Designing a nanobody against a Holliday junction resolvase

The target is a Holliday junction resolvase, an enzyme that cuts four-way DNA junctions. The site lies in the latter half of its chain, where helices, strands and loops present both hydrophobic and charged side chains.

The target sequence, which may be a single domain, is: MPIKTYHKGARAERELIHFLNARGFSCVRSASSGGYMYPVDVVAMKKDVILTFEIKSWAKKPKLDKSKMARFKEWSANAGAFPFLAWYNENRWRFLTLKQAEENQYEDENWMSLDNLISVFGV

The starting nanobody is: QVQLQESGGGSVQAGGSLKLSCAASGRNITVLLMGWFRQAPGQDREFVATITWDGITDYADSVKGRFTISRDNAKNTGYLQMNSLKPEDTAVYYCAAFVIEYGDPEGLRLYWGQGTQVTVSS

Predicted structure:
Amino acid sequence: MPIKTYHKGARAERELIHFLNARGFSCVRSASSGGYMYPVDVVAMKKDVILTFEIKSWAKKPKLDKSKMARFKEWSANAGAFPFLAWYNENRWRFLTLKQAEENQYEDENWMSLDNLISVFGV
Amino acid sequence: QVQLQESGGGSVQAGGSLKLSCAASGRNITVLLMGWFRQAPGQDREFVATITWDGITDYADSVKGRFTISRDNAKNTGYLQMNSLKPEDTAVYYCAAFVIEYGDPEGLRLYWGQGTQVTVSS
């Protein structure tokens, strides 16, 4: 019997990618989940827009540790990307900008919905 | 450095109208999304309306048909026209905006205004 919590992250990444693909983004997944060489889980690209995602699909509200944040920030800045911490829980996506994660602003009202993300970037 | 200033709040009788403004200030800024949220005493902050840079709007069901959001991109200012106000619209209204400075995507973040009181009496 598969352990649902172990596979939850890979399924969540595929679902986000499918949703973004349907809205005109081209997406790339990291070959290894957030290793030193590839500190970004998903890169989504549309003409003139690059989004980067660190994806967490666990029940507890995530926080990025400092070393992961630094690598994610550097990679995203080099690419000119908009970086997000993406949280999948309770059958919904929420997105916190990397800047707010750096400022420790994890309050619920600071998280953007998938619909808002698409409204800003998907047109 | 980026600041959001709300204005236009106040007291009005039920059925009346108010127009809120939110001016974003900062050096070389782009406001990608602007909107209003509201918070009544003892309640969580709730979504009211948003508008994107290119004019795509979204509204909470409770305000559809009564409230209209708009923006003037040259002034980095958003407006919320509130008509047919009800006592249950009483709250502190907070402007919120996703802003970048100098075209720097890594610096994107959500800013909040300090809030403006709207009071609707019977």

Residues are numbered sequentially along each chain, not by an antibody scheme. All structures and binding outcomes here are computational predictions, not measurements.

Initially, the binder's CDR1 leans on target Val120 and Phe121, and CDR2 touches Ser119. CDR3 stretches across target Lys73, Phe82, Phe84, Thr97, Glu103 and Met112. Every mutation is made in the binder, and each variant is built on and compared with the incumbent, the best design so far.

What happens when CDR3 takes Pro105Phe and Glu106Ile together? The variant is a far poorer predicted binder. Pro105 rests on target Phe82, while Glu106 forms a salt bridge with Lys73 and lies near the like-charged Glu102. The variant has no reliable modelled placement, so its contacts cannot say which mutation matters.

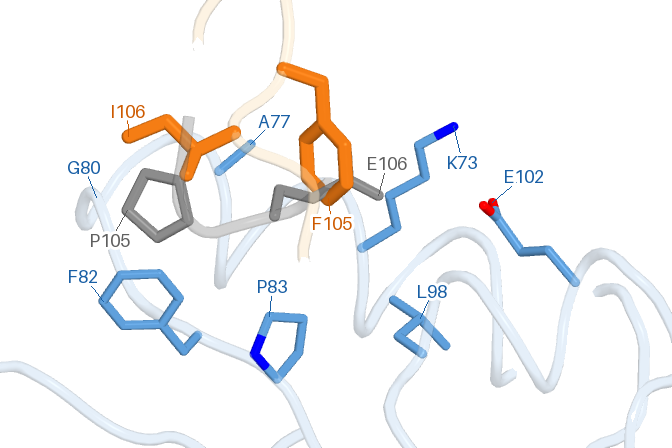
Pro105Phe and Glu106Ile near target Lys73, Phe82 and Glu102, with old side chains gray, new ones orange and target residues blue. These views use one predicted model apiece and draw its polar contacts as dashes; only those that persist from model to model count as bonds in the text.

How does Glu106Leu fare alone? It is predicted to strengthen binding greatly and becomes the incumbent. Leucine gives up the salt bridge but packs against target Lys73, Ser76, Ala77 and Pro83. Binder Leu110 also loses a backbone hydrogen bond to Gln100. Covering this largely nonpolar patch, and removing a negative charge near Glu102, probably outweighs both losses.

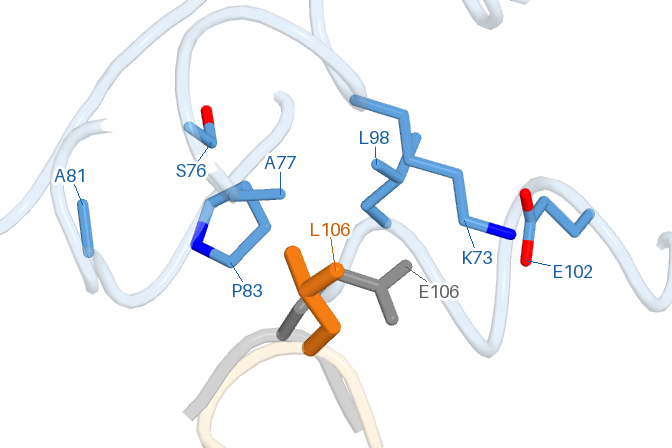
Glu106Leu among target Lys73, Ser76, Ala77, Pro83 and Glu102.

What does Leu33Ile do in CDR1? It ranks worse. Leucine touches target Asn116 and Val120, but isoleucine keeps only Val120. The binder's Leu32 also loses Phe121, and its Thr52 loses Val120. Isoleucine branches closer to the backbone, which may fit this helix surface less well.

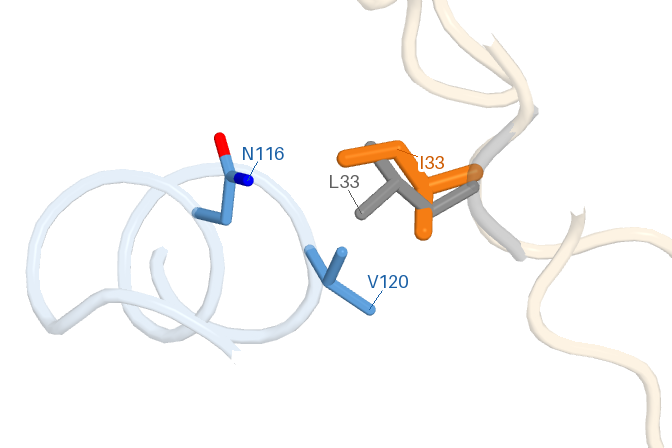
Leu33Ile beside target Asn116 and Val120.

What is the effect of Phe98Leu in CDR3? It is computed to be favorable and is carried forward. Phenylalanine lies against target Thr97 and Met112, whereas leucine meets Met112 and Val120. Binder Leu108 now reaches Phe121 and Leu110 regains its bond to Gln100, though Thr52 loses Val120. A smaller hydrophobic side chain may let the loop settle more snugly.

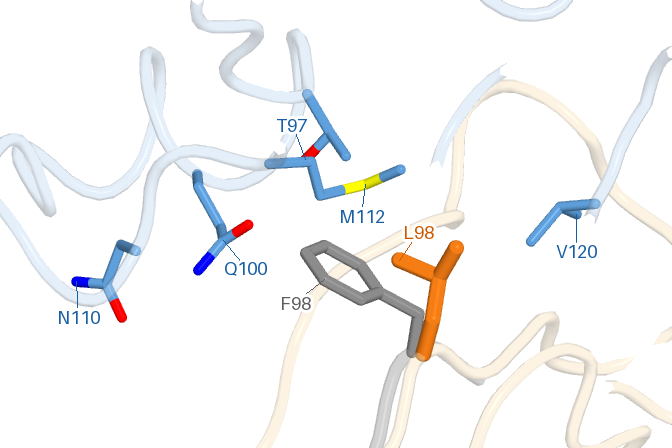
Phe98Leu with target Thr97, Met112 and Val120.

How do Leu108Tyr and Arg109Tyr affect CDR3? The pair ranks far worse. Leu108 nestles among target Phe82, Phe84, Thr97 and Phe121, and its backbone hydrogen-bonds to Thr97. Arg109 lies along Lys99 and Gln100 and forms a salt bridge with Glu103. The variant cannot be placed with confidence, so crowding at 108 and lost charge at 109 are only possible explanations.

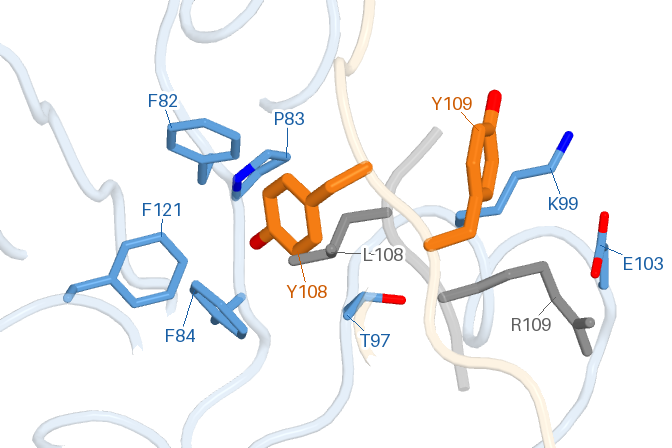
Leu108Tyr and Arg109Tyr near target Phe82, Phe84, Thr97 and Glu103.

What about Leu33Val in CDR1 with Arg109His in CDR3? This variant is predicted to bind much worse. Valine keeps target Val120 but misses Asn116, and binder Leu32 loses Phe121. Histidine still packs against Lys99 and Gln100, but hydrogen bonds to Glu103 and Gln105 replace the salt bridge. Shorter reach at either position could contribute.

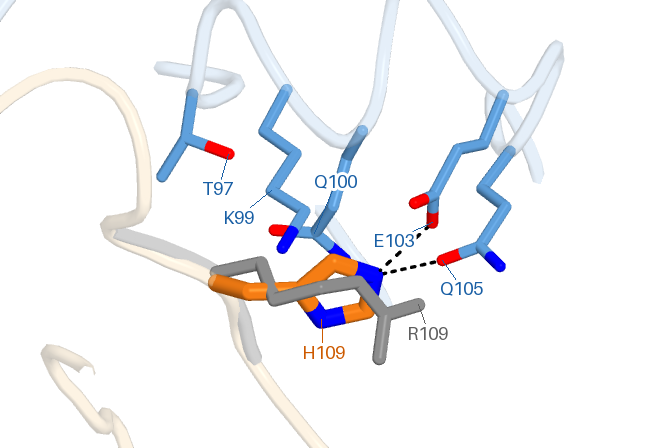
Arg109His with target Lys99, Gln100, Glu103 and Gln105.

How does CDR3 respond to Pro105Asn and Leu108Ile? They are predicted to weaken binding greatly. The original residues both touch target Phe82, and no dependable arrangement emerges for their replacements. Losing proline's rigidity may matter, as may moving the branch point at 108, but the two cannot be separated.

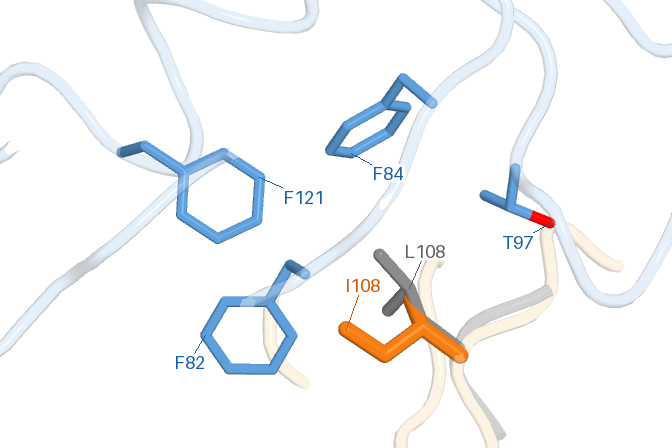
Leu108Ile amid target Phe82, Phe84, Thr97 and Phe121.

Where do Ile56Tyr in CDR2 and Leu108Trp in CDR3 leave the design? It ranks far worse, and its position on the target is uncertain. Ile56 only grazes target Ser119 and Val123, while Leu108 has close neighbors in Phe82, Phe84 and Phe121. Tryptophan may be too bulky there, although the tyrosine could also be responsible.

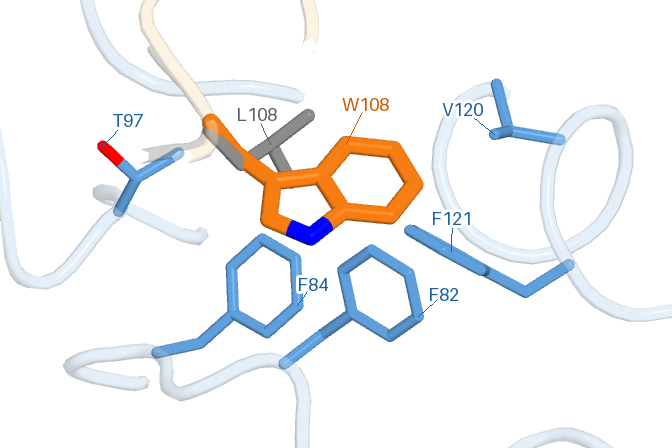
Leu108Trp, with the variant laid onto the incumbent's pose, among target Phe82, Phe84 and Phe121.

What follows from Ile100Val in CDR3? Predicted binding is about unchanged, and the incumbent stays. Isoleucine packs against target Phe82, while the shorter valine makes no consistent contact. That contact therefore seems to contribute little.

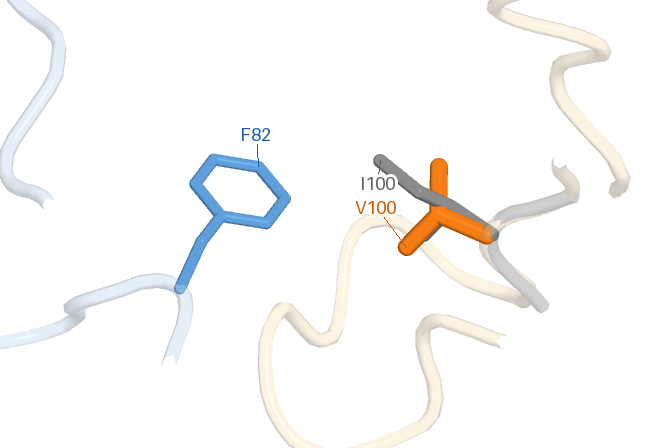
Ile100Val near target Phe82.

And what does Ile100Thr do at the same position? It too ranks about level and is not kept. Threonine just brushes target Phe82, while binder Thr52 picks up Val120. Tolerance of a small polar side chain suggests that this position lies at the interface's edge.

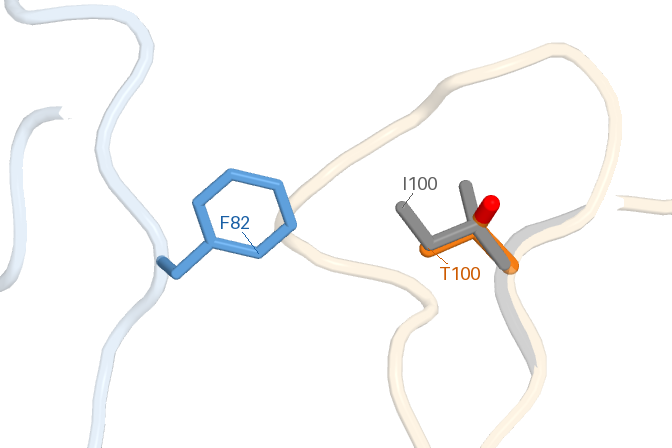
Ile100Thr near target Phe82.

What comes of Ile100Tyr with Leu110Trp, both in CDR3? The result is a much poorer predicted binder. Tyrosine keeps target Phe82, and tryptophan keeps the backbone bond to Gln100 while trading Asn110 for Met112. Binder Asp104 gains a salt bridge with Lys99, but Pro105 loses Phe82, Leu106 loses Ala77 and Leu108 loses Phe121. The added bulk may shift the loop off its hydrophobic contacts.

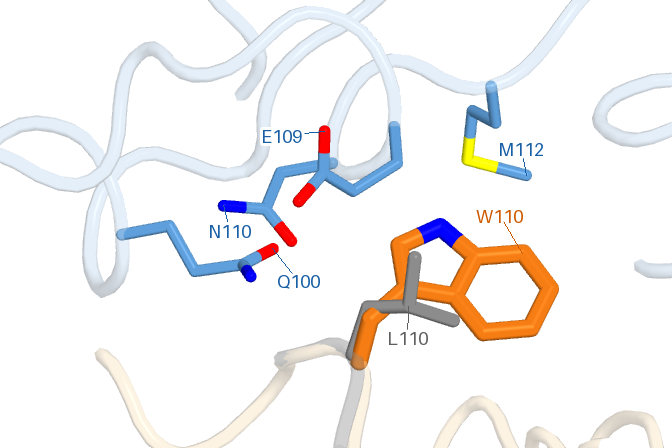
Leu110Trp with target Gln100, Asn110 and Met112.

How does Ile56Gln fare in CDR2? It is computed to be about neutral, so isoleucine remains. Both side chains only skim target Ser119 and Val123, which probably explains why polarity matters so little here.

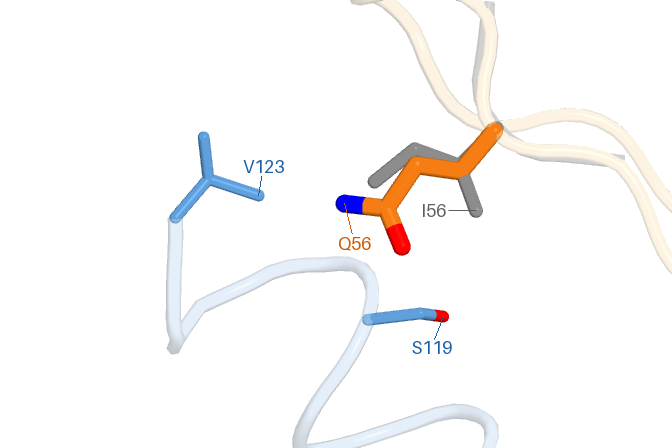
Ile56Gln near target Ser119 and Val123.

What do Pro105Leu and Gly107Ser do to CDR3? They are computed to be strongly unfavorable. Pro105 rests on target Phe82 and Gly107 grazes Lys99, but neither replacement holds a lasting contact. Binder Leu106 moves to Phe82, abandoning Lys73, Ala77 and Pro83. Proline and glycine have unusual backbone preferences, so one or both may shape the turn that positions this leucine.

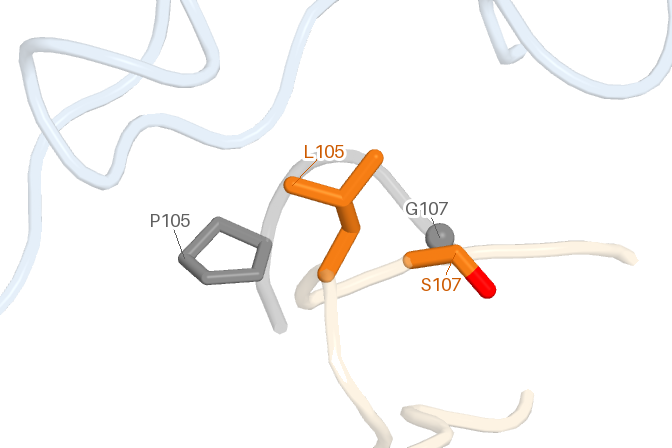
Pro105Leu and Gly107Ser, with the old binder laid onto the new pose and no target residue near enough to draw.

How does Leu33Ile behave now that the binder carries Leu98? It ranks far worse. Isoleucine again keeps target Val120 and loses Asn116, and binder Leu32 again loses Phe121. The repeat supports a preference for leucine's shape, though the contacts do not explain the larger penalty.

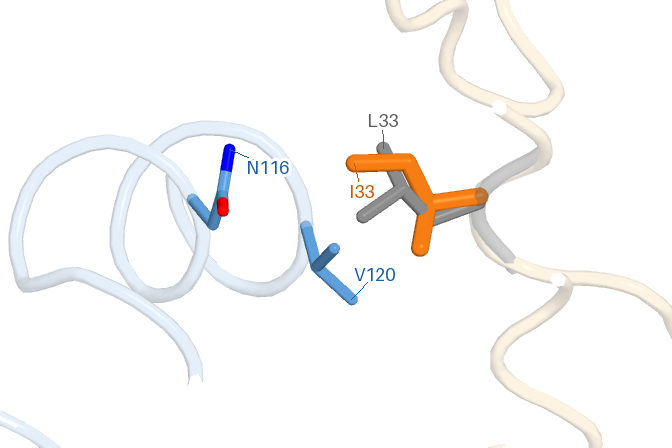
Leu33Ile in the Leu98 background, beside target Asn116 and Val120.

What happens with Leu98Gln in CDR3? It is predicted to bind far worse, and no trustworthy complex is modelled. Leucine sits against target Met112 and Val120, nonpolar neighbors that would probably leave glutamine's amide short of hydrogen-bond partners. This position seems to need hydrophobicity as well as modest size.

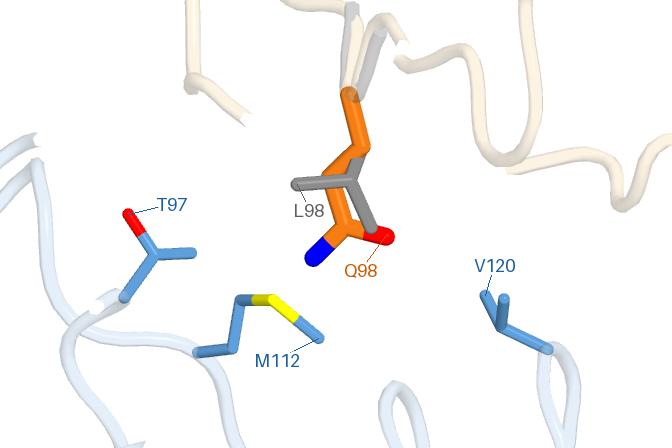
Leu98Gln, with the variant laid onto the incumbent's pose, near target Thr97, Met112 and Val120.

What results from Leu32Ile in CDR1 with Leu106Glu in CDR3? The variant ranks much worse. Isoleucine retains target Val120 and Phe121. Glutamate touches Lys73 and Pro83 but loses Ala77 and forms no salt bridge, and binder Leu108 loses Phe121. The earlier single mutation at 106 points to glutamate as the likelier cause, without clearing Leu32Ile.

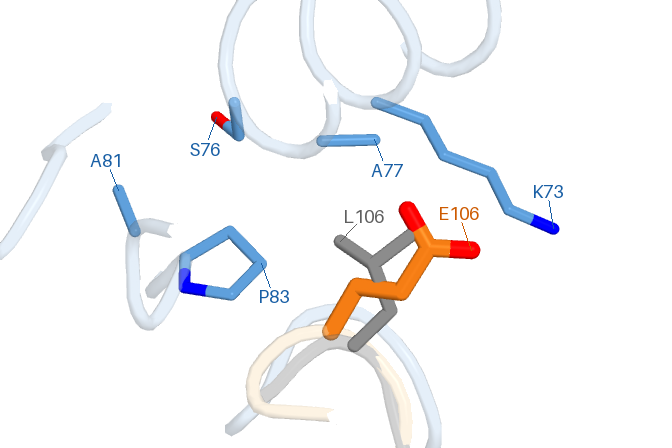
Leu106Glu among target Lys73, Ala77 and Pro83.

What do Thr52Ser and Asp54Pro do in CDR2? The variant is a better predicted binder and becomes the incumbent. Threonine simply packs against target Ser119, whereas serine also hydrogen-bonds to its backbone and touches Val120. Proline packs against Val123, which aspartate only grazed. Between them, binder Trp53 gains contact with Val120 and Val123 and a hydrogen bond to the Val120 backbone, though Leu98 loses Val120. The pair may seat CDR2 closer to the helix end, but neither mutation is tested alone.

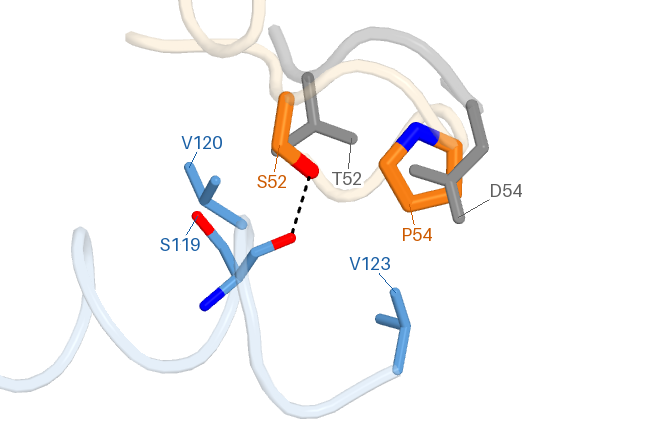
Thr52Ser and Asp54Pro with target Ser119, Val120 and Val123.

This design, carrying Thr52Ser, Asp54Pro, Phe98Leu and Glu106Leu, is the best overall. It is a far better predicted binder than the start, with a confidently modelled interface.

Its sequence is: QVQLQESGGGSVQAGGSLKLSCAASGRNITVLLMGWFRQAPGQDREFVATISWPGITDYADSVKGRFTISRDNAKNTGYLQMNSLKPEDTAVYYCAALVIEYGDPLGLRLYWGQGTQVTVSS

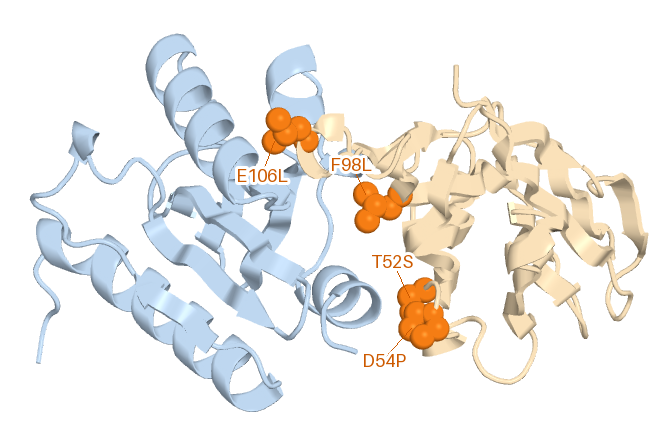
The final complex, with the target pale blue, the binder pale orange and side chains that differ from the start as orange spheres.

Against this target, the predictions favor medium-sized hydrophobic side chains: binder Leu106 on target Lys73, Ala77 and Pro83, Leu98 on Met112, and Leu33 on Asn116 and Val120. In CDR2 they favor Ser52 and Pro54 together, flanking Trp53 at target Ser119, Val120 and Val123. Binder Leu108 among the target's phenylalanines and Arg109 opposite Glu103 also appear to carry the interface. They seem worth keeping, along with Pro105, Gly107 and Leu110, although all of these were changed only in pairs.

Binder position 56 tolerates glutamine, and 100 tolerates valine or threonine, without predicted gain. The predictions disfavor glutamate at 106, glutamine at 98, branching next to the backbone at 33, and the tested pairs that add aromatic bulk to CDR3.